Scientist: The target is transcription factor Spi-C: LPSSFPMTGKKIRLFQFLFEMLEDPRMASFISWVKPSAGIFQFSAQNKDELARIWGQFKGNKKVMTYQKLSRALRTYSRTGEITKVKRKLTYQFSLVVLRSL

The starting antibody Fv, numbered sequentially along each chain, is: VH: EVKLVESGGGLVAPGGSLKLSCAASGFTINTYLMSWVRQTPEKRLEWVAYISGYSGETYYPDTVKGRFTISRDNAKNTLYLQMSSLKSEDTAIYYCIRIDRNNDYWGQGTTLTVSS VL: DVLMTQTPLSLPVSLGDQASISCRSSQTLKFLGGKALLEWYLQKPGQSPKLLIYRASNRASGVPDRFSGSGSGTDFTLKISRVEAEDLGVYYCFQLDIVPFTFGGGTKLEIK

Computed backbone of the complex, before any changes:
Amino acid sequence: LPSSFPMTGKKIRLFQFLFEMLEDPRMASFISWVKPSAGIFQFSAQNKDELARIWGQFKGNKKVMTYQKLSRALRTYSRTGEITKVKRKLTYQFSLVVLRSL
Amino acid sequence: EVKLVESGGGLVAPGGSLKLSCAASGFTINTYLMSWVRQTPEKRLEWVAYISGYSGETYYPDTVKGRFTISRDNAKNTLYLQMSSLKSEDTAIYYCIRIDRNNDYWGQGTTLTVSS
Amino acid sequence: DVLMTQTPLSLPVSLGDQASISCRSSQTLKFLGGKALLEWYLQKPGQSPKLLIYRASNRASGVPDRFSGSGSGTDFTLKISRVEAEDLGVYYCFQLDIVPFTFGGGTKLEIK
Repeated sequence: LPSSFPMTGKKIRLFQFLFEMLEDPRMASFISWVKPSAGIFQFSAQNKDELARIWGQFKGNKKVMTYQKLSRALRTYSRTGEITKVKRKLTYQFSLVVLRSL
Repeated sequence: EVKLVESGGGLVAPGGSLKLSCAASGFTINTYLMSWVRQTPEKRLEWVAYISGYSGETYYPDTVKGRFTISRDNAKNTLYLQMSSLKSEDTAIYYCIRIDRNNDYWGQGTTLTVSS
Repeated sequence: DVLMTQTPLSLPVSLGDQASISCRSSQTLKFLGGKALLEWYLQKPGQSPKLLIYRASNRASGVPDRFSGSGSGTDFTLKISRVEAEDLGVYYCFQLDIVPFTFGGGTKLEIK
């Protein structure tokens, strides 16, 4: 697991976690950029459940996080416009404010 | 090479309408976040409109909301700004912008003058 | 709306000088993760604005390291360590933390 992630004070947001994973070469088998300039990224079909488990552990969840729960969180972001689904399997795009915060 | 070319500016009477175009080349317009920003004769910069990438969601400040519409035609690879109920304070150079993660690309601008 | 106030309005310099430009927001700018969504742009004479700094302190692609940004909350600063002729023009700060997104009024960097 990446050790550079901020752990103190406030809860980390899902989009911050995803960006840290996207920038970590050790996590390339879980999540990768499709077009980093446009903020477009994709989850691995094979490893998406393991990425969800890592996110759940990082948050301190008592129960194991599933990709189904992770995707529910992504749908919430899509309603707020922070991360939106692209018409391509497992593919998403960061919003302007999120993209410029990374 | 990324290139943005605005057109369609001109002289319009108050209350009038005008549609600006921004022809994009070197990329597919609906993959990137795009914006219009204007520069007044006093050299102030003002954000006018924003459209997200694939989702196509649009946002406006209250000063133009209901009067201006950002849109795009993906087949023509062109961004638009439809303006109506124009006022003298809308007089400006209008810039089309592609917004990247750590950079942006601005066109040369097209000038709108609203005068009676 | 967030008012962005820049000082000074005009900054005369000699080539090679340090330059410092201030931007103050009427509301606290903060984003999840701590850094404000505060940007700096340079508009050279006859040109469109160009992004220099995003997220208060990150240089845009191709921007020389003599440009640095800093600050948080309501107070932000752009510094140029050694001014070159190509740095002359009008500098604008811009916030995209609070809708509507707003620019500062500009600071003209010019030769003494």

Colleague: All structures and outcomes here are model predictions, untested by experiment.

Scientist: What do heavy I99V and R101G do in CDR-H3?

Colleague: The candidate is predicted to bind much more weakly, with no reliable pose. In the baseline, heavy I99 touches target L96, while heavy R101 lies against target F19, S37 and L99 and forms a salt bridge with E23. Glycine removes that long, charged side chain, probably the greater loss.

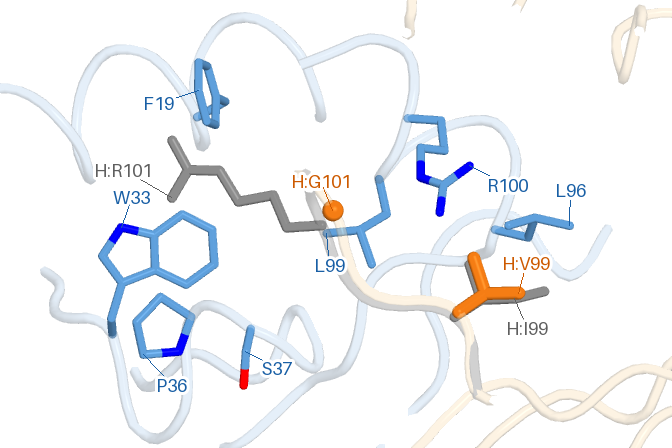
Heavy I99V and R101G overlaid on the baseline pose near target F19 and L96, with old side chains gray, new ones orange and target residues blue. In every panel, a dashed line is a polar contact in that particular model; the description keeps to bonds found in a majority of the models.

Scientist: And heavy Y32A and E57D with light L37R?

Colleague: A much weaker binder is expected, again without a dependable pose. Alanine removes the CDR-H1 ring that meets target K35, S37 and A38, and arginine puts charge where leucine touched target V97. Heavy E57 was peripheral.

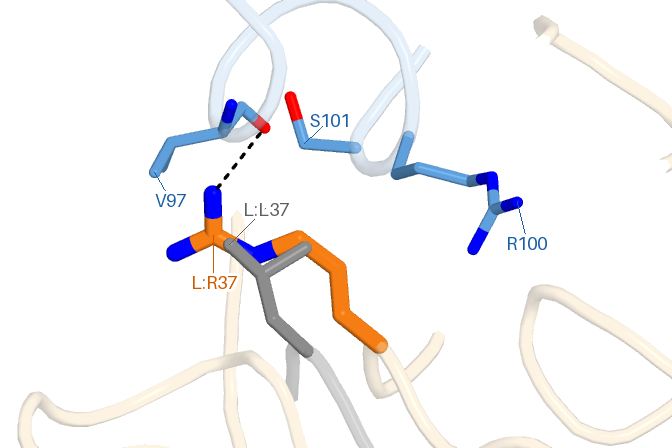
Light L37R near target V97, R100 and S101.

Scientist: How about heavy S52Q and Y54H in CDR-H2?

Colleague: This pair is predicted to bind more tightly and becomes the baseline. Glutamine reaches target S95, where serine had no stable partner. Histidine gives up target I40 but keeps V86 and the backbone hydrogen bond to Q93. The added reach may help.

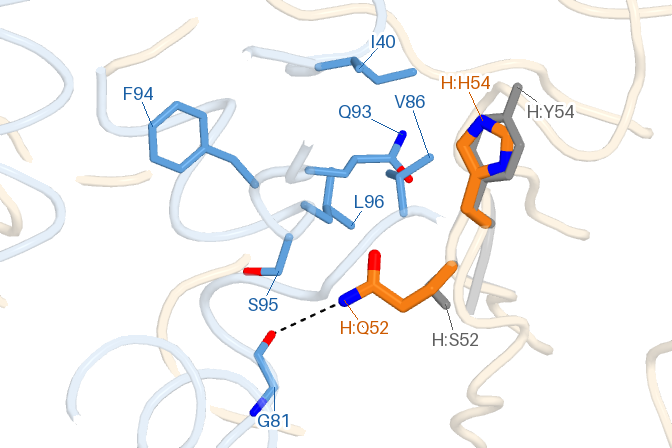
Heavy S52Q and Y54H near target V86, Q93 and S95.

Scientist: What about heavy T31D and N103D with light F101W?

Colleague: We expect a stronger binder, so all three carry forward. Aspartate in CDR-H1 adds a salt bridge to target K35 and touches I40. The larger CDR-L3 ring rests on target L96 and V97, which phenylalanine only grazed. Heavy D103 keeps its backbone bond to target R100. Charge pairing and hydrophobic filling may both contribute.

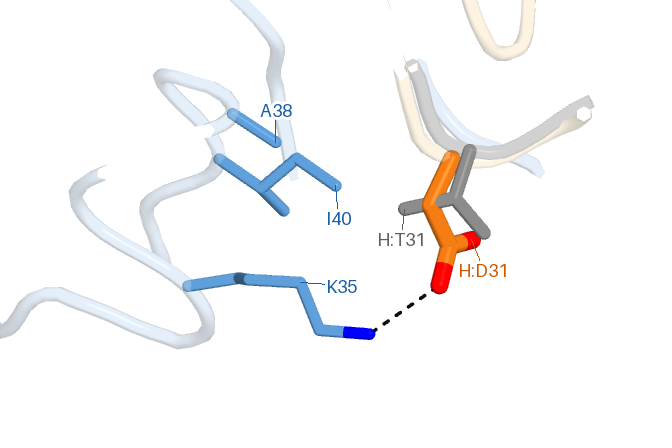
Heavy T31D near target K35 and I40.

Scientist: Suppose we make heavy D31L and S55T?

Colleague: Predicted binding is much weaker. Leucine cannot pair with target K35 and meets Q46 in a different pose, while heavy position 55 leaves target T84. Losing the charge may unseat the antibody.

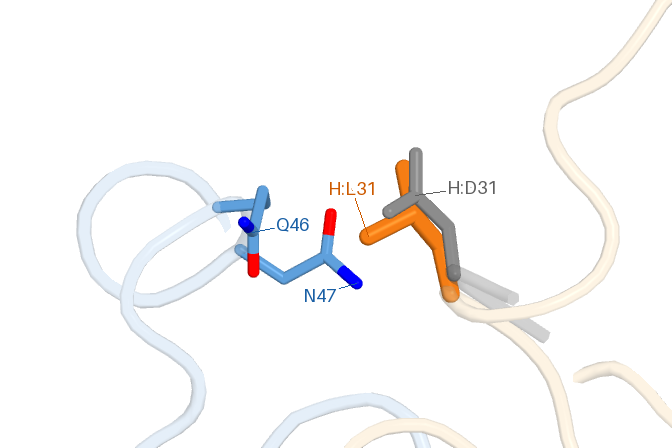
Heavy D31L near target Q46 and N47, with the baseline overlaid on the new pose.

Scientist: And heavy S55Y with light F31W and L32W?

Colleague: That is expected to be a weaker binder. The CDR-L1 tryptophans add contacts including target V98 and I12, but light position 32 leaves target F15. Tyrosine trades target T84 for K87, and heavy Q52 loses its hydrogen bonds. The extra bulk may displace useful contacts.

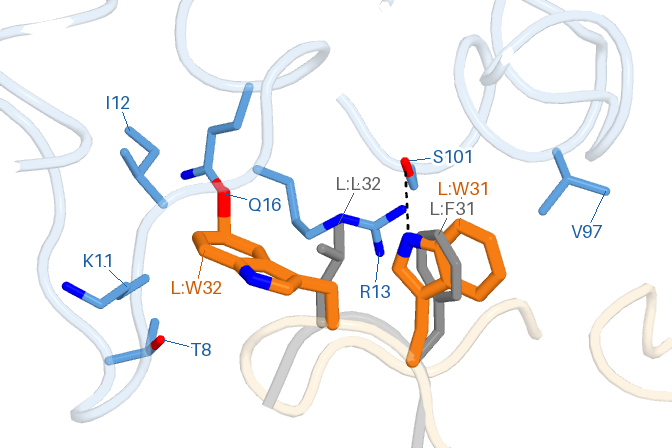
Light F31W and L32W near target I12, R13 and V97.

Scientist: What happens with light Y54V and R55E?

Colleague: They are predicted to bind much more weakly. The framework tyrosine lay against target R100, which valine hardly reaches. In CDR-L2, glutamate touches target R100 without a salt bridge and loses arginine's bond to the target L102 backbone. Both may be too short.

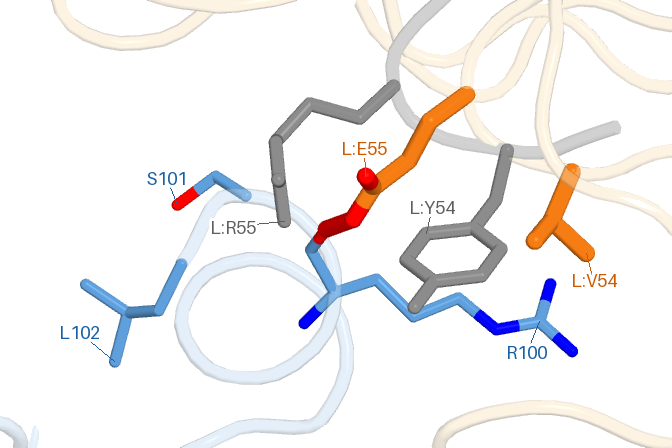
Light Y54V and R55E near target R100 and L102.

Scientist: How do heavy D31T and D104S fare?

Colleague: The prediction is much weaker binding, with no settled pose. Threonine forfeits the charge facing target K35, and heavy D104 only skimmed target R100. The starting design had threonine too, so that reversal alone hardly explains the size of the drop.

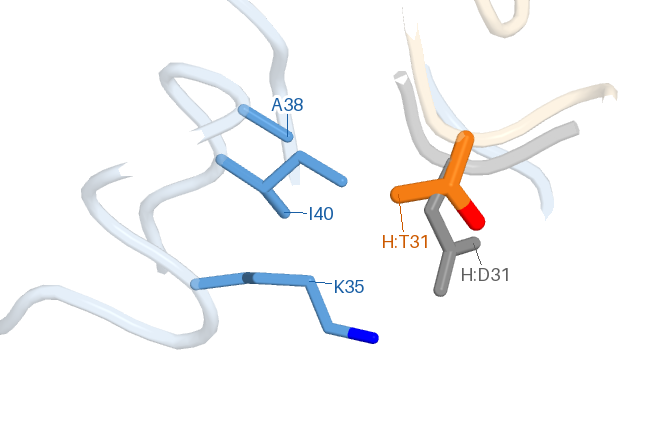
Heavy D31T near target K35 and I40.

Scientist: And heavy Q52N with G53A?

Colleague: This candidate is expected to be a much weaker binder. The shorter amide loses glutamine's hydrogen bonds to target T84 and the F94 backbone. Alanine adds little contact, and heavy H54 loses its bond to target Q93, suggesting a disturbed CDR-H2.

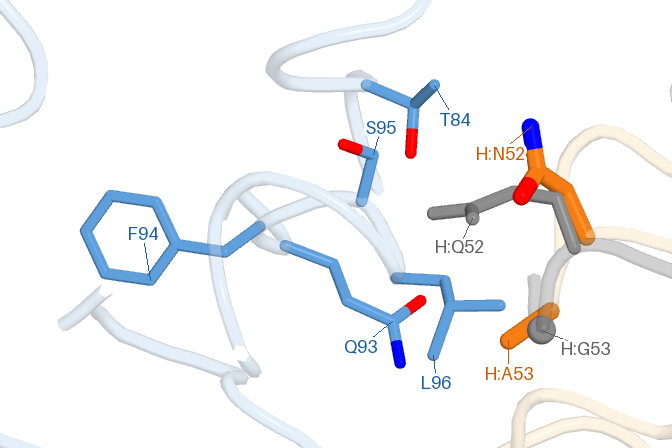
Heavy Q52N and G53A near target T84, Q93 and F94.

Scientist: What of heavy R101Y with light F31Y and G33N?

Colleague: Binding is predicted to be much weaker. Heavy Y101 keeps target S37 and L99 but loses F19 and the E23 salt bridge. Light Y31 leaves target F15, V97 and S101, perhaps because its hydroxyl suits that largely nonpolar patch poorly. Light N33 just brushes target Q16.

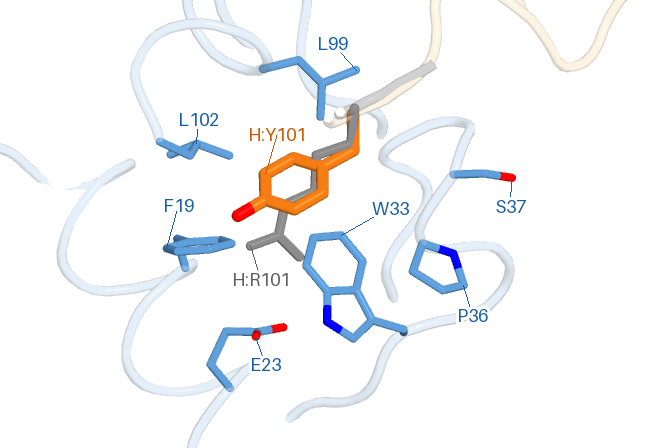
Heavy R101Y near target F19, E23 and L99.

Scientist: Consider light L32F and L96D.

Colleague: We expect a much weaker binder. Phenylalanine moves from target F15 and Q16 to S101 and L102. In CDR-L3, aspartate gains a salt bridge to target R100 but loses leucine's contact with target L96. The new charge pair apparently cannot offset the lost packing.

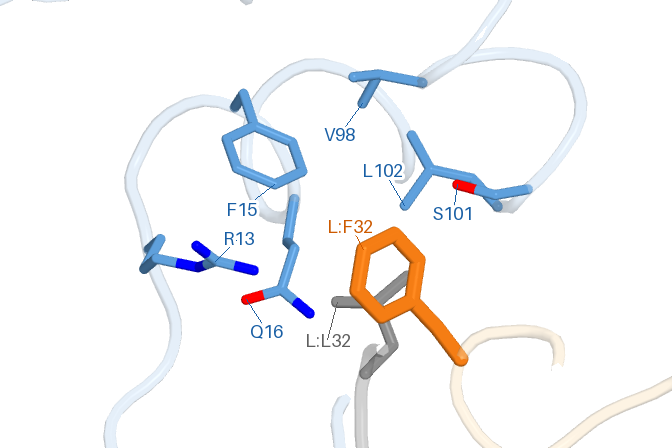
Light L32F near target F15, S101 and L102.

Scientist: And heavy D31T, Q52S and H54G?

Colleague: Together they are predicted to bind much more weakly. The salt bridge to target K35 becomes a hydrogen bond, serine loses target T84 and F94, and glycine loses V86. Trimming these loops seems to loosen their hold along the target's strands.

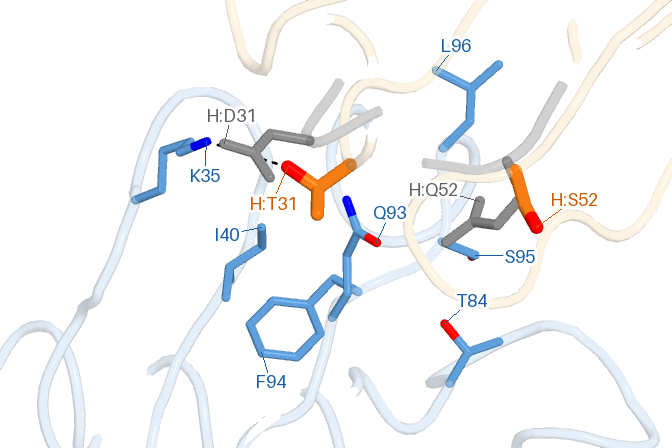
Heavy D31T and Q52S near target K35, T84 and F94.

Scientist: What about heavy Y50E with light L37M?

Colleague: A weaker binder is expected. Methionine keeps target V97 and S101 and adds R100. In CDR-H2, glutamate loses tyrosine's packing and hydrogen bond with target L96, plausibly because charge suits that hydrophobic residue poorly.

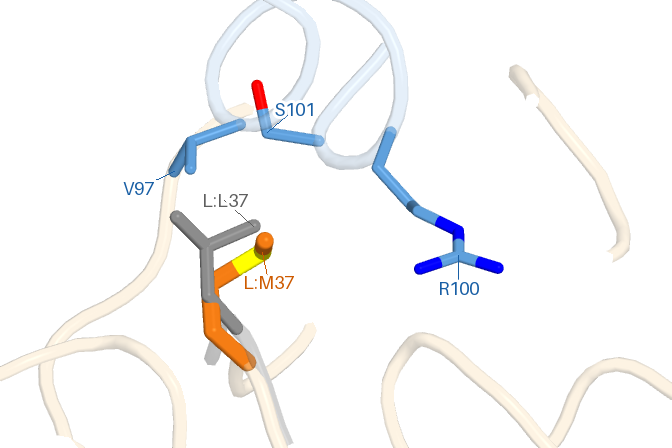
Light L37M near target V97, R100 and S101.

Scientist: How about heavy I99T with light G33N?

Colleague: This candidate is predicted to bind more tightly and becomes the baseline. Threonine still touches target L96. Where glycine had no lasting contact, asparagine meets target F15 and hydrogen-bonds to the S101 side chain and backbone. That may outweigh heavy Y50 losing target L96 and heavy Q52 losing its bond to target T84. Asparagine made no such bonds in the earlier combination, so context seems to matter.

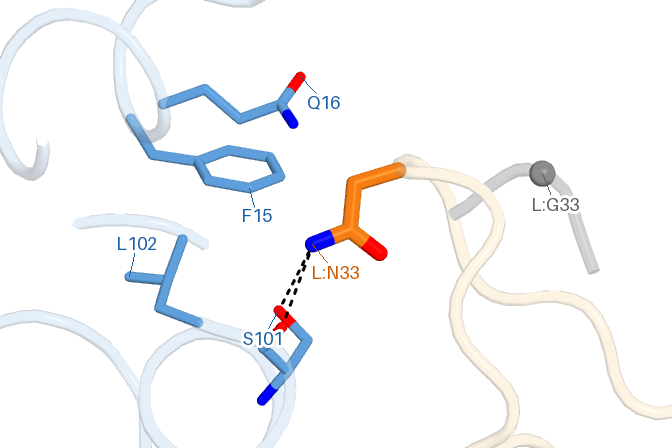
Light G33N near target F15 and S101, with the baseline overlaid on the new pose.

Scientist: And heavy S55D with light L37W?

Colleague: Much weaker binding is predicted, and no trustworthy pose emerges. Serine sat against target T84, and leucine against V97, R100 and S101. Charge at the first site or bulk at the second may fit badly.

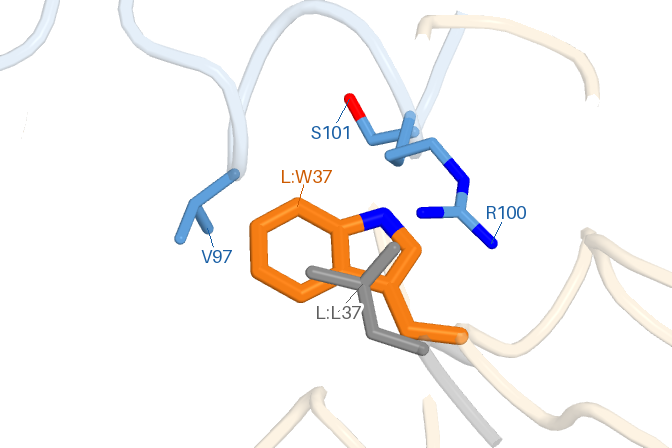
Light L37W near target V97, R100 and S101.

Scientist: What do heavy D31W and D100N do?

Colleague: They are expected to make a much weaker binder. Tryptophan still touches target K35 and I40 but cannot form the salt bridge. In CDR-H3, asparagine keeps the backbone bond to target R100 and adds S37. Removing negative charge near basic target residues may be the cost.

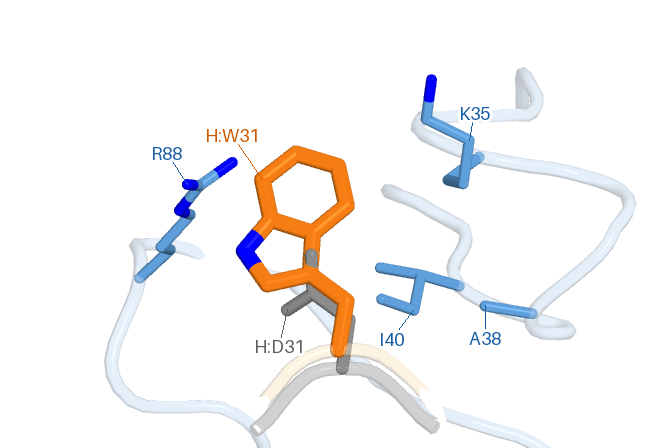
Heavy D31W near target K35 and I40.

Scientist: And heavy R101V with light N33R?

Colleague: The pair is predicted to bind much more weakly. Valine loses target F19 and E23. Light R33 trades target F15 and S101 for a salt bridge to E20, and the pose shifts, with light F31 leaving target V97 and V98. The new bridge appears to be poor compensation.

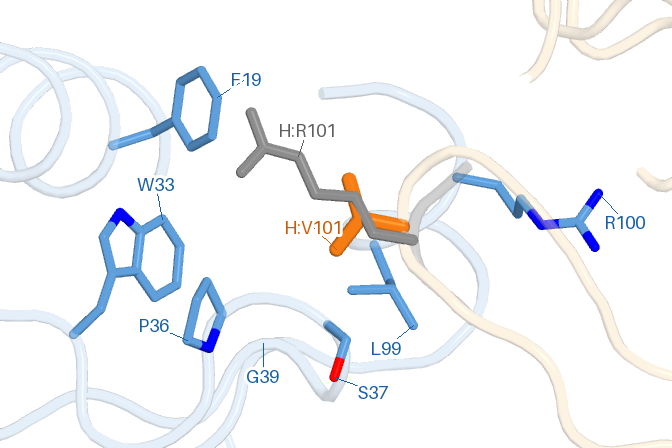
Heavy R101V near target F19, S37 and L99.

Scientist: What about heavy S55R and R101D?

Colleague: Expect a much weaker binder, with no credible pose. Aspartate reverses the charge that paired with target E23, which could cause repulsion, while a long arginine replaces the small serine beside target T84.

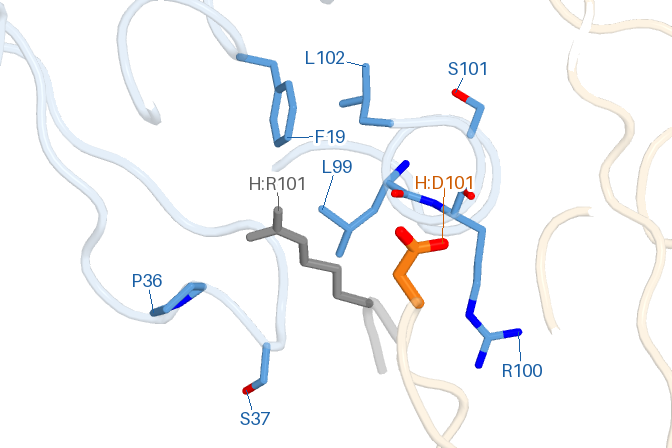
Heavy R101D overlaid on the baseline pose near target F19, S37 and L99.

Scientist: Which design comes out best overall?

Colleague: It carries heavy T31D, S52Q, Y54H, I99T and N103D with light G33N and F101W, and is predicted to bind much more tightly than the start: VH: EVKLVESGGGLVAPGGSLKLSCAASGFTINDYLMSWVRQTPEKRLEWVAYIQGHSGETYYPDTVKGRFTISRDNAKNTLYLQMSSLKSEDTAIYYCIRTDRNDDYWGQGTTLTVSS VL: DVLMTQTPLSLPVSLGDQASISCRSSQTLKFLNGKALLEWYLQKPGQSPKLLIYRASNRASGVPDRFSGSGSGTDFTLKISRVEAEDLGVYYCFQLDIVPWTFGGGTKLEIK

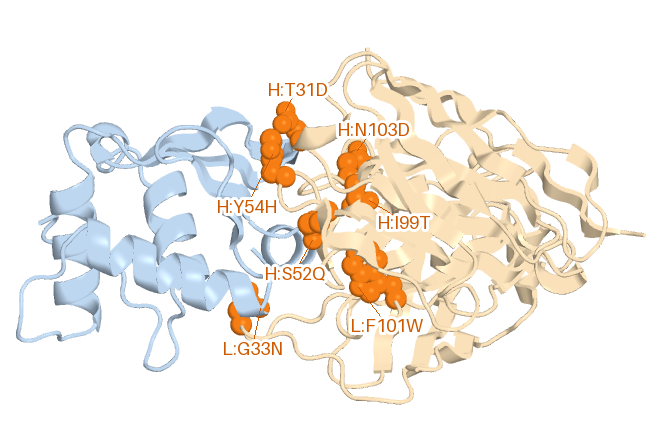
The final complex, with the target pale blue, the binder pale orange and side chains that differ from the start as orange spheres.

Scientist: So what does Spi-C want from a binder?

Colleague: Changes always came in groups, so individual roles are inferred. The predictions favor complementary charges: heavy R101 for target E23, heavy D31 for target K35 and light E39 for target R100. They favor aromatic rings at heavy Y32 against target K35 and S37, and at light Y54 against target R100. Around target L96 and V97, they favor hydrophobic cover from heavy L33 and light F31, L37, L96 and W101. Light N33 supplies an amide for target S101, while heavy H54 and a small S55 fit target V86 and T84.

They argue against removing the charge at heavy 31 or 101, enlarging heavy S55 or light L32 and L37, and trading established packing for a new salt bridge.